Scientist: A phenylalanine on a loop sits amid the valines and lysines of this binding site. The target is a type II toxin-antitoxin system RelE/ParE family toxin from Bacteroidota.

Its sequence is: MNYIVELFPKARLELLEARLWYEEQQQGLGKRFKEEVFRKIDLIQNNPLHYPLKKGLREAQTEVFPYLIVYKVVKSRNMIVIVSIFHTSRHPKKKH

The starting minibinder, of 93 residues, is: NLEKSRNGGLTPAEKADRDDEQIYQIIQAFNVLIPTIKSPEIIQLLMDAMVKALQDPEGVKDLIKELKKVNEKEPNPYIEELIKLAEEYLASQ

Computed backbone of the complex, before any changes:
Amino acid sequence: MNYIVELFPKARLELLEARLWYEEQQQGLGKRFKEEVFRKIDLIQNNPLHYPLKKGLREAQTEVFPYLIVYKVVKSRNMIVIVSIFHTSRHPKKKH
Amino acid sequence: NLEKSRNGGLTPAEKADRDDEQIYQIIQAFNVLIPTIKSPEIIQLLMDAMVKALQDPEGVKDLIKELKKVNEKEPNPYIEELIKLAEEYLASQ
Repeated sequence: MNYIVELFPKARLELLEARLWYEEQQQGLGKRFKEEVFRKIDLIQNNPLHYPLKKGLREAQTEVFPYLIVYKVVKSRNMIVIVSIFHTSRHPKKKH
Repeated sequence: NLEKSRNGGLTPAEKADRDDEQIYQIIQAFNVLIPTIKSPEIIQLLMDAMVKALQDPEGVKDLIKELKKVNEKEPNPYIEELIKLAEEYLASQ
């Protein structure tokens, strides 16, 4: 059974901010960033327990862009909550 | 049935299901609460606290502390419900 994916408001804001920042750097780059993030979310949805578990949250790294997709699996509800979409070189306490 | 005795009458699988259901209820109560908060600073504070609460029970204690501070300034039944659910979760841990 496929998991239902929900993005926390924090992750929605982080995705928007990063997408706009990349688009300002180069036309079309924000679109490519968004596409890679959702491609990784599709992989998470297909195999939610695959990626490393750290302190109760799982972390899946994007391939080209330097981001971590941080998520929680709620198995009893077949639900994945995307908690944060975090730039890997930012301050550690902002990772979550 | 030694495993049930050690977990307050629940097998490890039954305890995991209860924990998931309690976490689900907390997530849903948080999603109902956030649209009622007008302050961007308080929204950000509660979002950060909620992320930590999803990590471990110490984060849940911190979330409750922040929720109580917000509720003192402006009572909010959605904050009260989230506090109740979070405290029930801690008591079962």

Colleague: That phenylalanine is the target's F8, which faces the binder's second and third helices. All structures and binding effects here are computed rather than measured, and could be mistaken.

Scientist: Estimate whether I23→R, in the binder's helix 2, improves, impairs, or maintains binding.

Colleague: It is predicted to impair it severely. I23 only grazes the target's K72 and V74, and with arginine no reliable complex emerges. A long, positive side chain may be unwelcome beside that lysine.

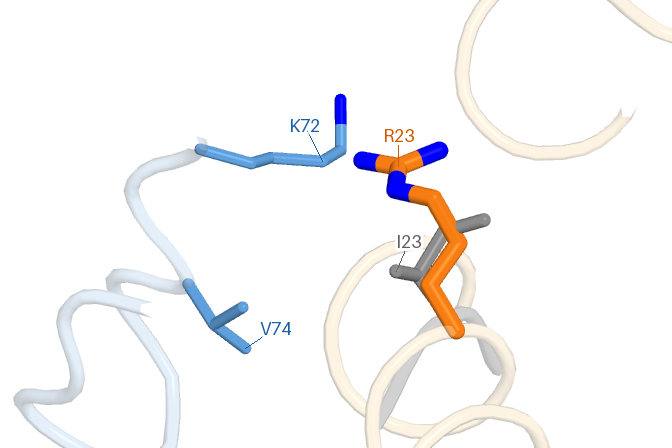
I23→R near target K72 and V74, with the old side chain gray, the new one orange and target residues blue. Dashes in these pictures mark polar contacts in a single prediction; only those that persist from model to model count as bonds in the text.

Scientist: Consider Y24→D + M50→S. Does it raise, lower, or preserve binding?

Colleague: It lowers predicted binding sharply. Y24, in helix 2, rests against target R77 and M79, while M50, in helix 3, covers target F8. The variant cannot be placed confidently, perhaps because small polar side chains leave both patches bare.

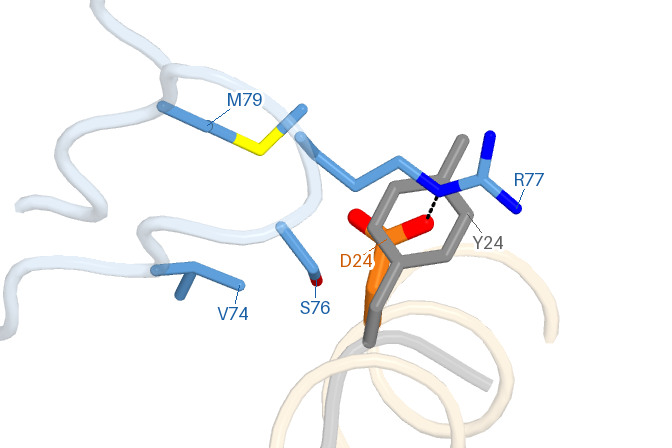
Y24→D with target V74, S76, R77 and M79.

Scientist: What would you expect Y24→N + N31→I to do to binding strength, if anything?

Colleague: I would expect it to weaken greatly. The tyrosine ring goes, and isoleucine cannot make N31's hydrogen bond to target E6. The docking becomes uncertain, and either mutation could be responsible.

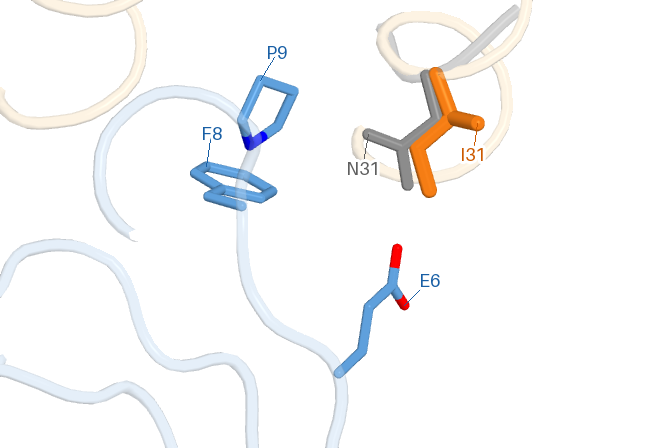
N31→I, overlaid on the earlier pose, with target E6, F8 and P9.

Scientist: Summarise the binding consequence of D20→M + Y24→F.

Colleague: Much reduced binding is predicted, with no dependable arrangement. D20, in helix 2, lies against target V74 and S76 and hydrogen-bonds to the backbone of K75 and S76. Methionine is ill suited to those bonds, though losing Y24's hydroxyl may also matter.

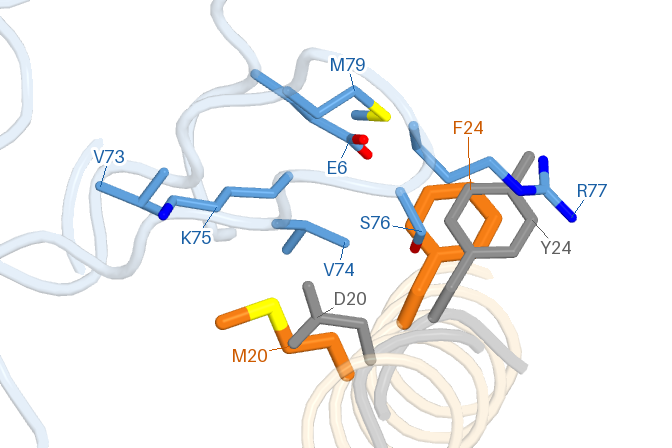
D20→M + Y24→F with target V74, K75, S76, R77 and M79.

Scientist: Estimate whether I43→K improves, impairs, or maintains binding.

Colleague: It improves predicted binding, so this variant replaces the start as the template for further mutations. Neither side chain at this helix 3 position steadily touches the target. Elsewhere, binder I34 settles against target P9, and binder I27 loosens from target F8. The contacts offer no clear explanation.

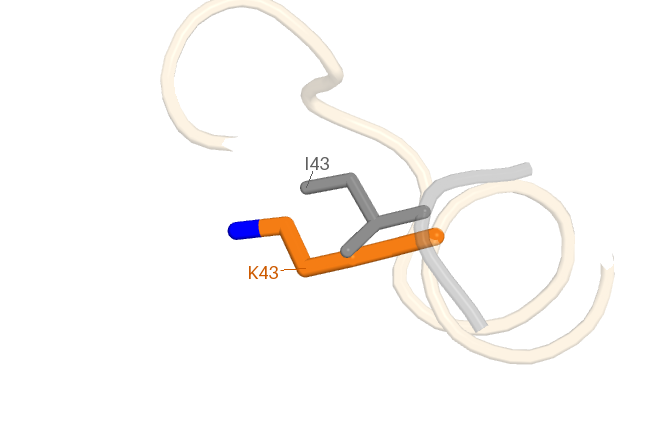
I43→K, with no target residue close enough to draw.

Scientist: Consider Q25→H + I26→M, in helix 2. Does it raise, lower, or preserve binding?

Colleague: It raises modelled binding, and both mutations join the template. Neither original residue holds a steady contact. Afterwards H25 just brushes target R77 and M26 still has no partner, so the source of the gain is unclear.

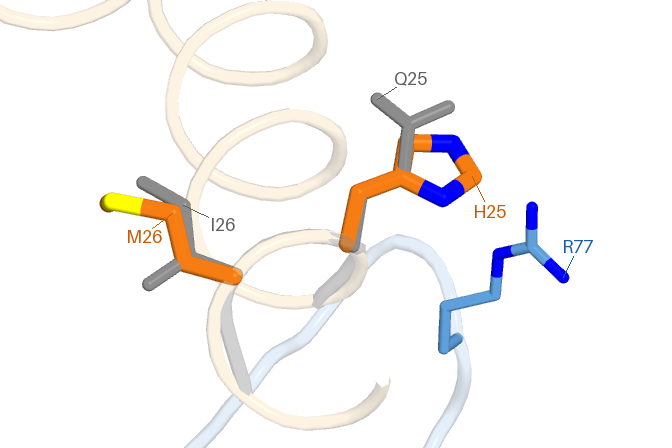
Q25→H + I26→M with target R77.

Scientist: What would you expect from I27→R + Q55→D?

Colleague: Far weaker predicted binding, without a trustworthy placement. I27 lightly touches target F8, V74 and V81, and Q55, in helix 3, leans on target L57. Both mutations put charge beside hydrophobic residues, which may be costly.

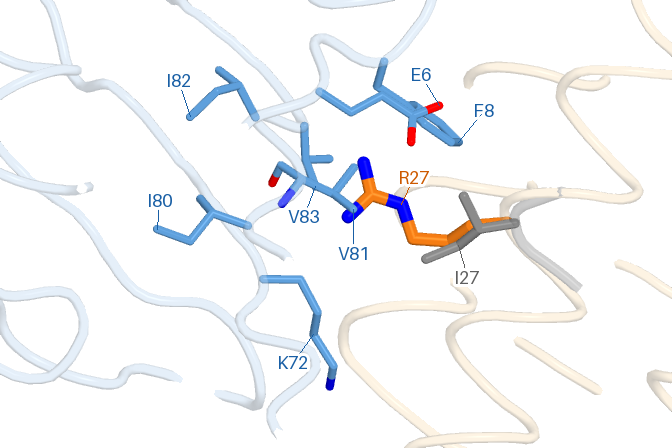
I27→R, overlaid on the earlier pose, with target F8, K72, V81 and V83.

Scientist: Summarise the consequence of V51→L + L54→V, in helix 3.

Colleague: Greatly reduced computed binding. V51 nestles among target F8, K10 and V83, while L54 meets V83 and hydrogen-bonds through its backbone to target K72. The variant has no convincing fit despite staying hydrophobic, which suggests that shape matters here.

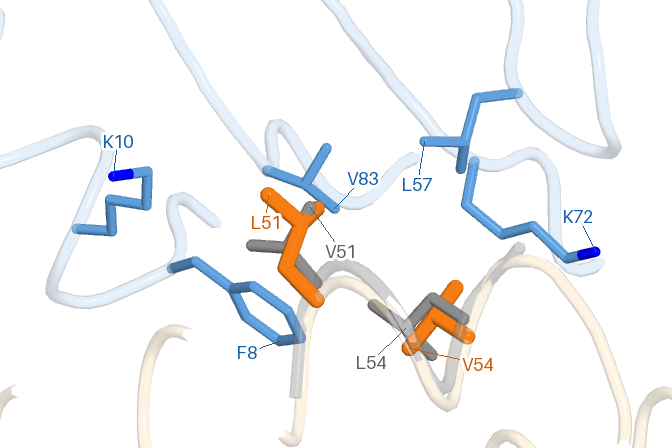
V51→L + L54→V with target F8, K10, L57, K72 and V83.

Scientist: Estimate whether E21→Q, in helix 2, improves, impairs, or maintains binding.

Colleague: It is predicted to impair it badly. E21 forms a salt bridge with target R77 and a hydrogen bond with S76. Q21 still touches and hydrogen-bonds to R77, and binder Q28 and Q55 gain hydrogen bonds, but these apparently cannot replace the charge pair.

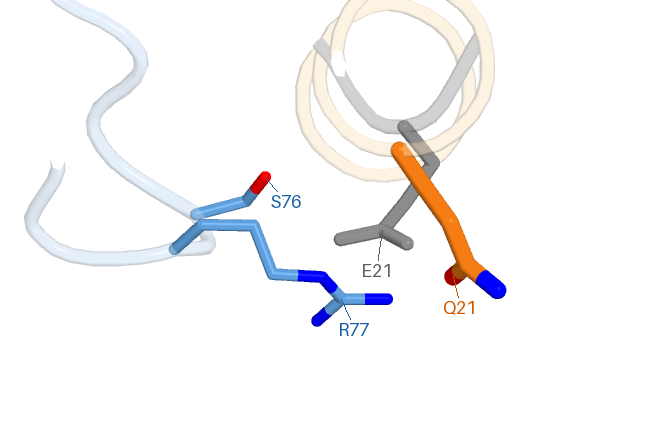
E21→Q with target S76 and R77.

Scientist: Consider F30→L, in the same helix. Does this step raise, lower, or preserve binding?

Colleague: It lowers predicted binding steeply. Both side chains contact target F8, but the surroundings shift. Despite some new contacts, binder I34 loses target P9, binder V51 loses target V83, and binder D20 packs less against target S76. The larger ring may keep the helices seated.

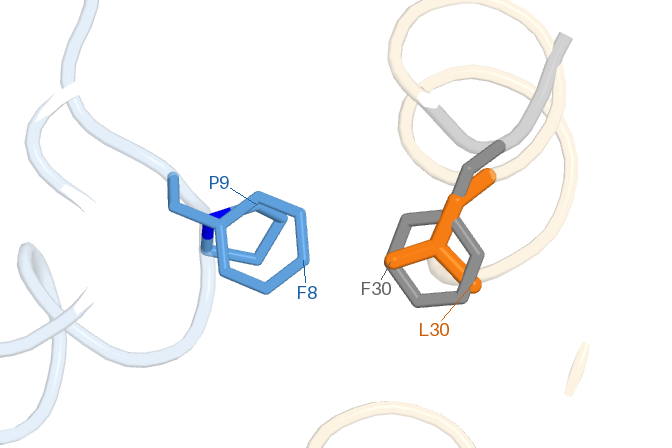
F30→L with target F8 and P9.

Scientist: What would you expect Y24→R to do?

Colleague: I would expect much weaker binding, and the complex is no longer well defined. The ring lying against target R77 and M79 gives way to a positive side chain, which probably packs less well and repels R77.

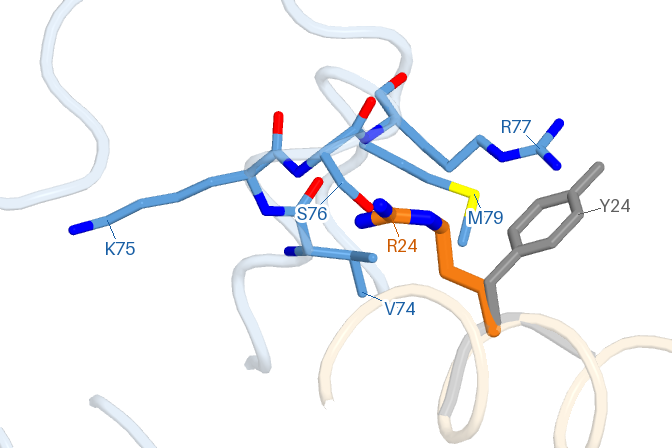
Y24→R, overlaid on the earlier pose, with target S76, R77 and M79.

Scientist: Summarise the consequence of D20→Q + N31→V.

Colleague: Strongly reduced predicted binding, with the docking unresolved. Glutamine may be too long to copy D20's grip on the target backbone, and valine cannot keep N31's bond to target E6. Their effects cannot be separated.

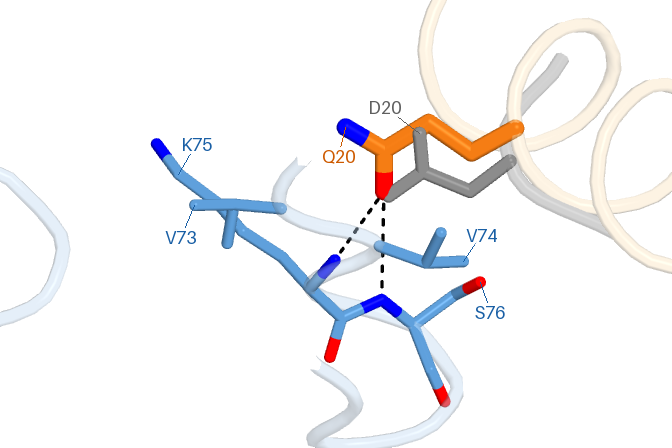
D20→Q with target V73, V74, K75 and S76.

Scientist: Estimate whether D17→K + M50→F improves, impairs, or maintains binding.

Colleague: It improves computed binding, and the template takes both. Position 17, in helix 2, skims target S76 either way. F50 keeps methionine's contact with target F8, while binder F30 gains target P9 and binder L54 loses its bond to target K72. Pairing aromatic rings may help, but neither mutation is tested alone.

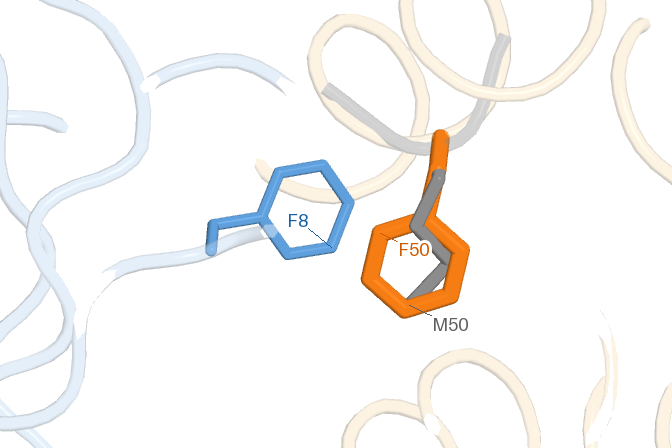
M50→F with target F8.

Scientist: Consider N31→F. Does it raise, lower, or preserve binding?

Colleague: It lowers modelled binding greatly. F31 trades the hydrogen bond to target E6 for packing against F8 and P9. Binder F30 loses target P9, although binder L54 regains its bond. The ring plausibly crowds its neighbour and deprives E6 of a polar partner.

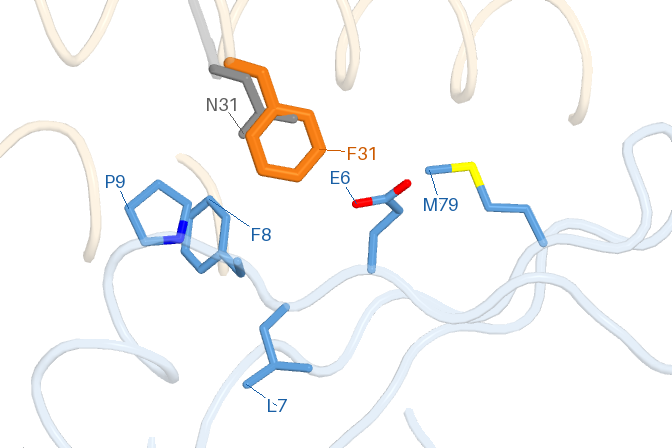
N31→F with target E6, F8 and P9.

Scientist: What would you expect from D20→Q + M47→G?

Colleague: A large predicted loss, with no settled binding mode. Besides changing the aspartate that holds the target backbone, this step removes M47's side chain from target P9 and K10. Glycine may also destabilise helix 3.

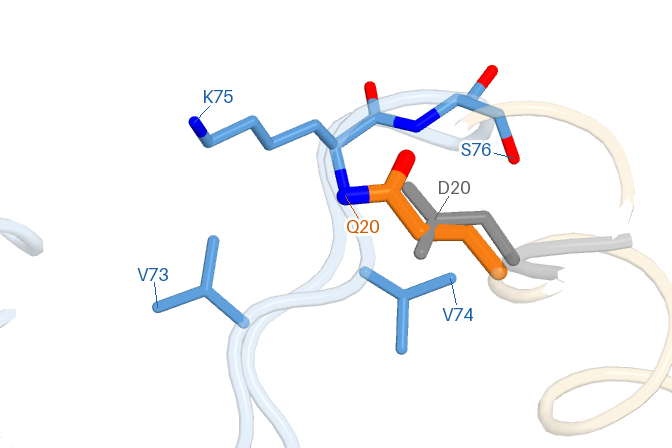
D20→Q, overlaid on the earlier pose, with target V74, K75 and S76.

Scientist: Summarise the consequence of A13→I + Q55→E.

Colleague: Much reduced binding, by prediction. Position 13, in helix 2, has no steady target contact before or after. E55 retains glutamine's packing against target K55 and L57 and adds a backbone-to-backbone hydrogen bond with G56. These contacts do not explain the loss.

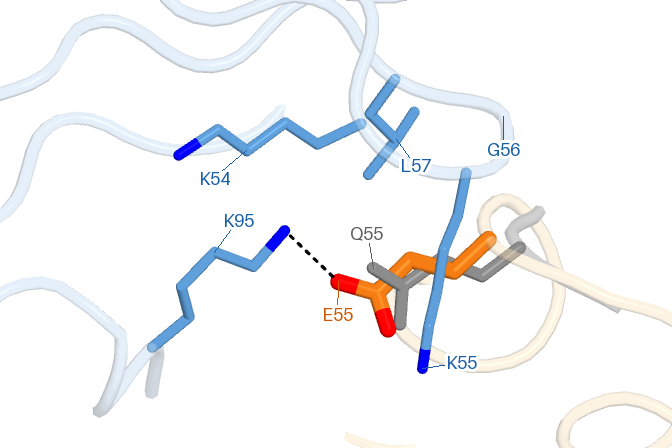
Q55→E with target K55, G56 and L57.

Scientist: Estimate whether D20→L + Q55→R improves, impairs, or maintains binding.

Colleague: It is expected to impair it heavily, and no credible complex appears. Leucine's side chain cannot make D20's hydrogen bonds, and arginine brings positive charge near target K55. Either could contribute.

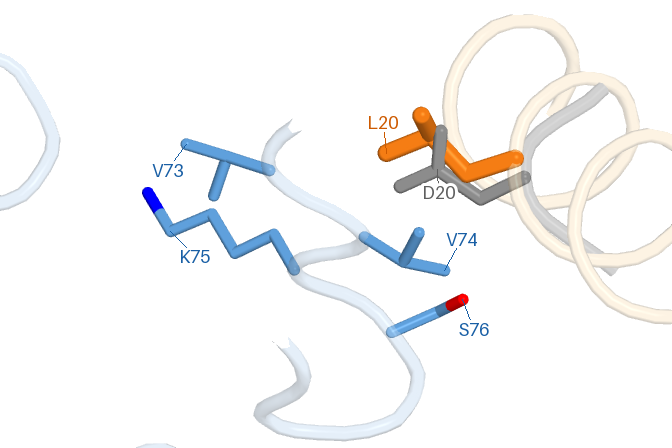
D20→L with target V74, K75 and S76.

Scientist: Consider Q55→F. Does it raise, lower, or preserve binding?

Colleague: It roughly preserves predicted binding, so the template keeps glutamine. The phenylalanine still meets target K55 and L57, adds K54 and H96, and bonds backbone to backbone with G56. Binder D56 also reaches target K55. More contact need not mean a better design.

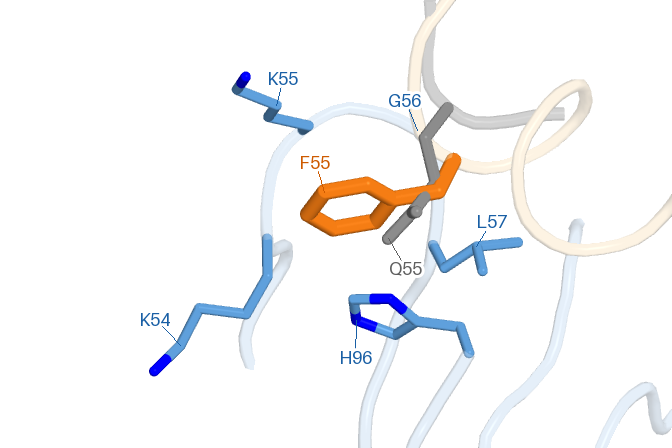
Q55→F with target K54, K55, G56, L57 and H96.

Scientist: Which design is best overall?

Colleague: The template carrying D17→K + Q25→H + I26→M + I43→K + M50→F. It is predicted to bind far better than the start, with a confidently modelled interface.

Its sequence is: NLEKSRNGGLTPAEKAKRDDEQIYHMIQAFNVLIPTIKSPEIKQLLMDAFVKALQDPEGVKDLIKELKKVNEKEPNPYIEELIKLAEEYLASQ

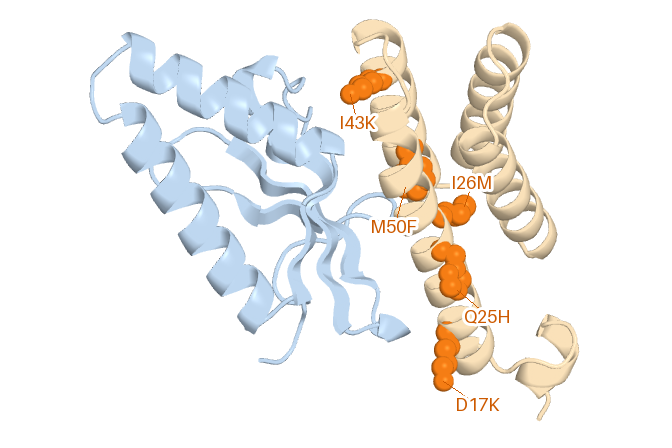
The final complex, with the target pale blue, the binder pale orange and side chains that differ from the start as orange spheres.

Scientist: What does this target want from a binder?

Colleague: The predictions favor a closely fitted hydrophobic cover over target F8, P9 and V83, supplied by aromatic F30 and F50 along with I34, M47 and V51. Around it, binder E21 pairs its negative charge with target R77, binder Y24 lays its ring on R77 and M79, and binder N31 offers an amide to target E6. Binder D20 holds the target backbone at K75 and S76, though it only changes alongside other mutations. Binder D48, never varied, forms a salt bridge with target K10.

The predictions disfavor arginine at binder positions 23 and 24, neutralising E21, shrinking F30 to leucine, and making N31 hydrophobic. They also suggest caution in replacing D20, reshaping V51 and L54 together, or charging positions 27 and 55, although that evidence comes only from paired mutations.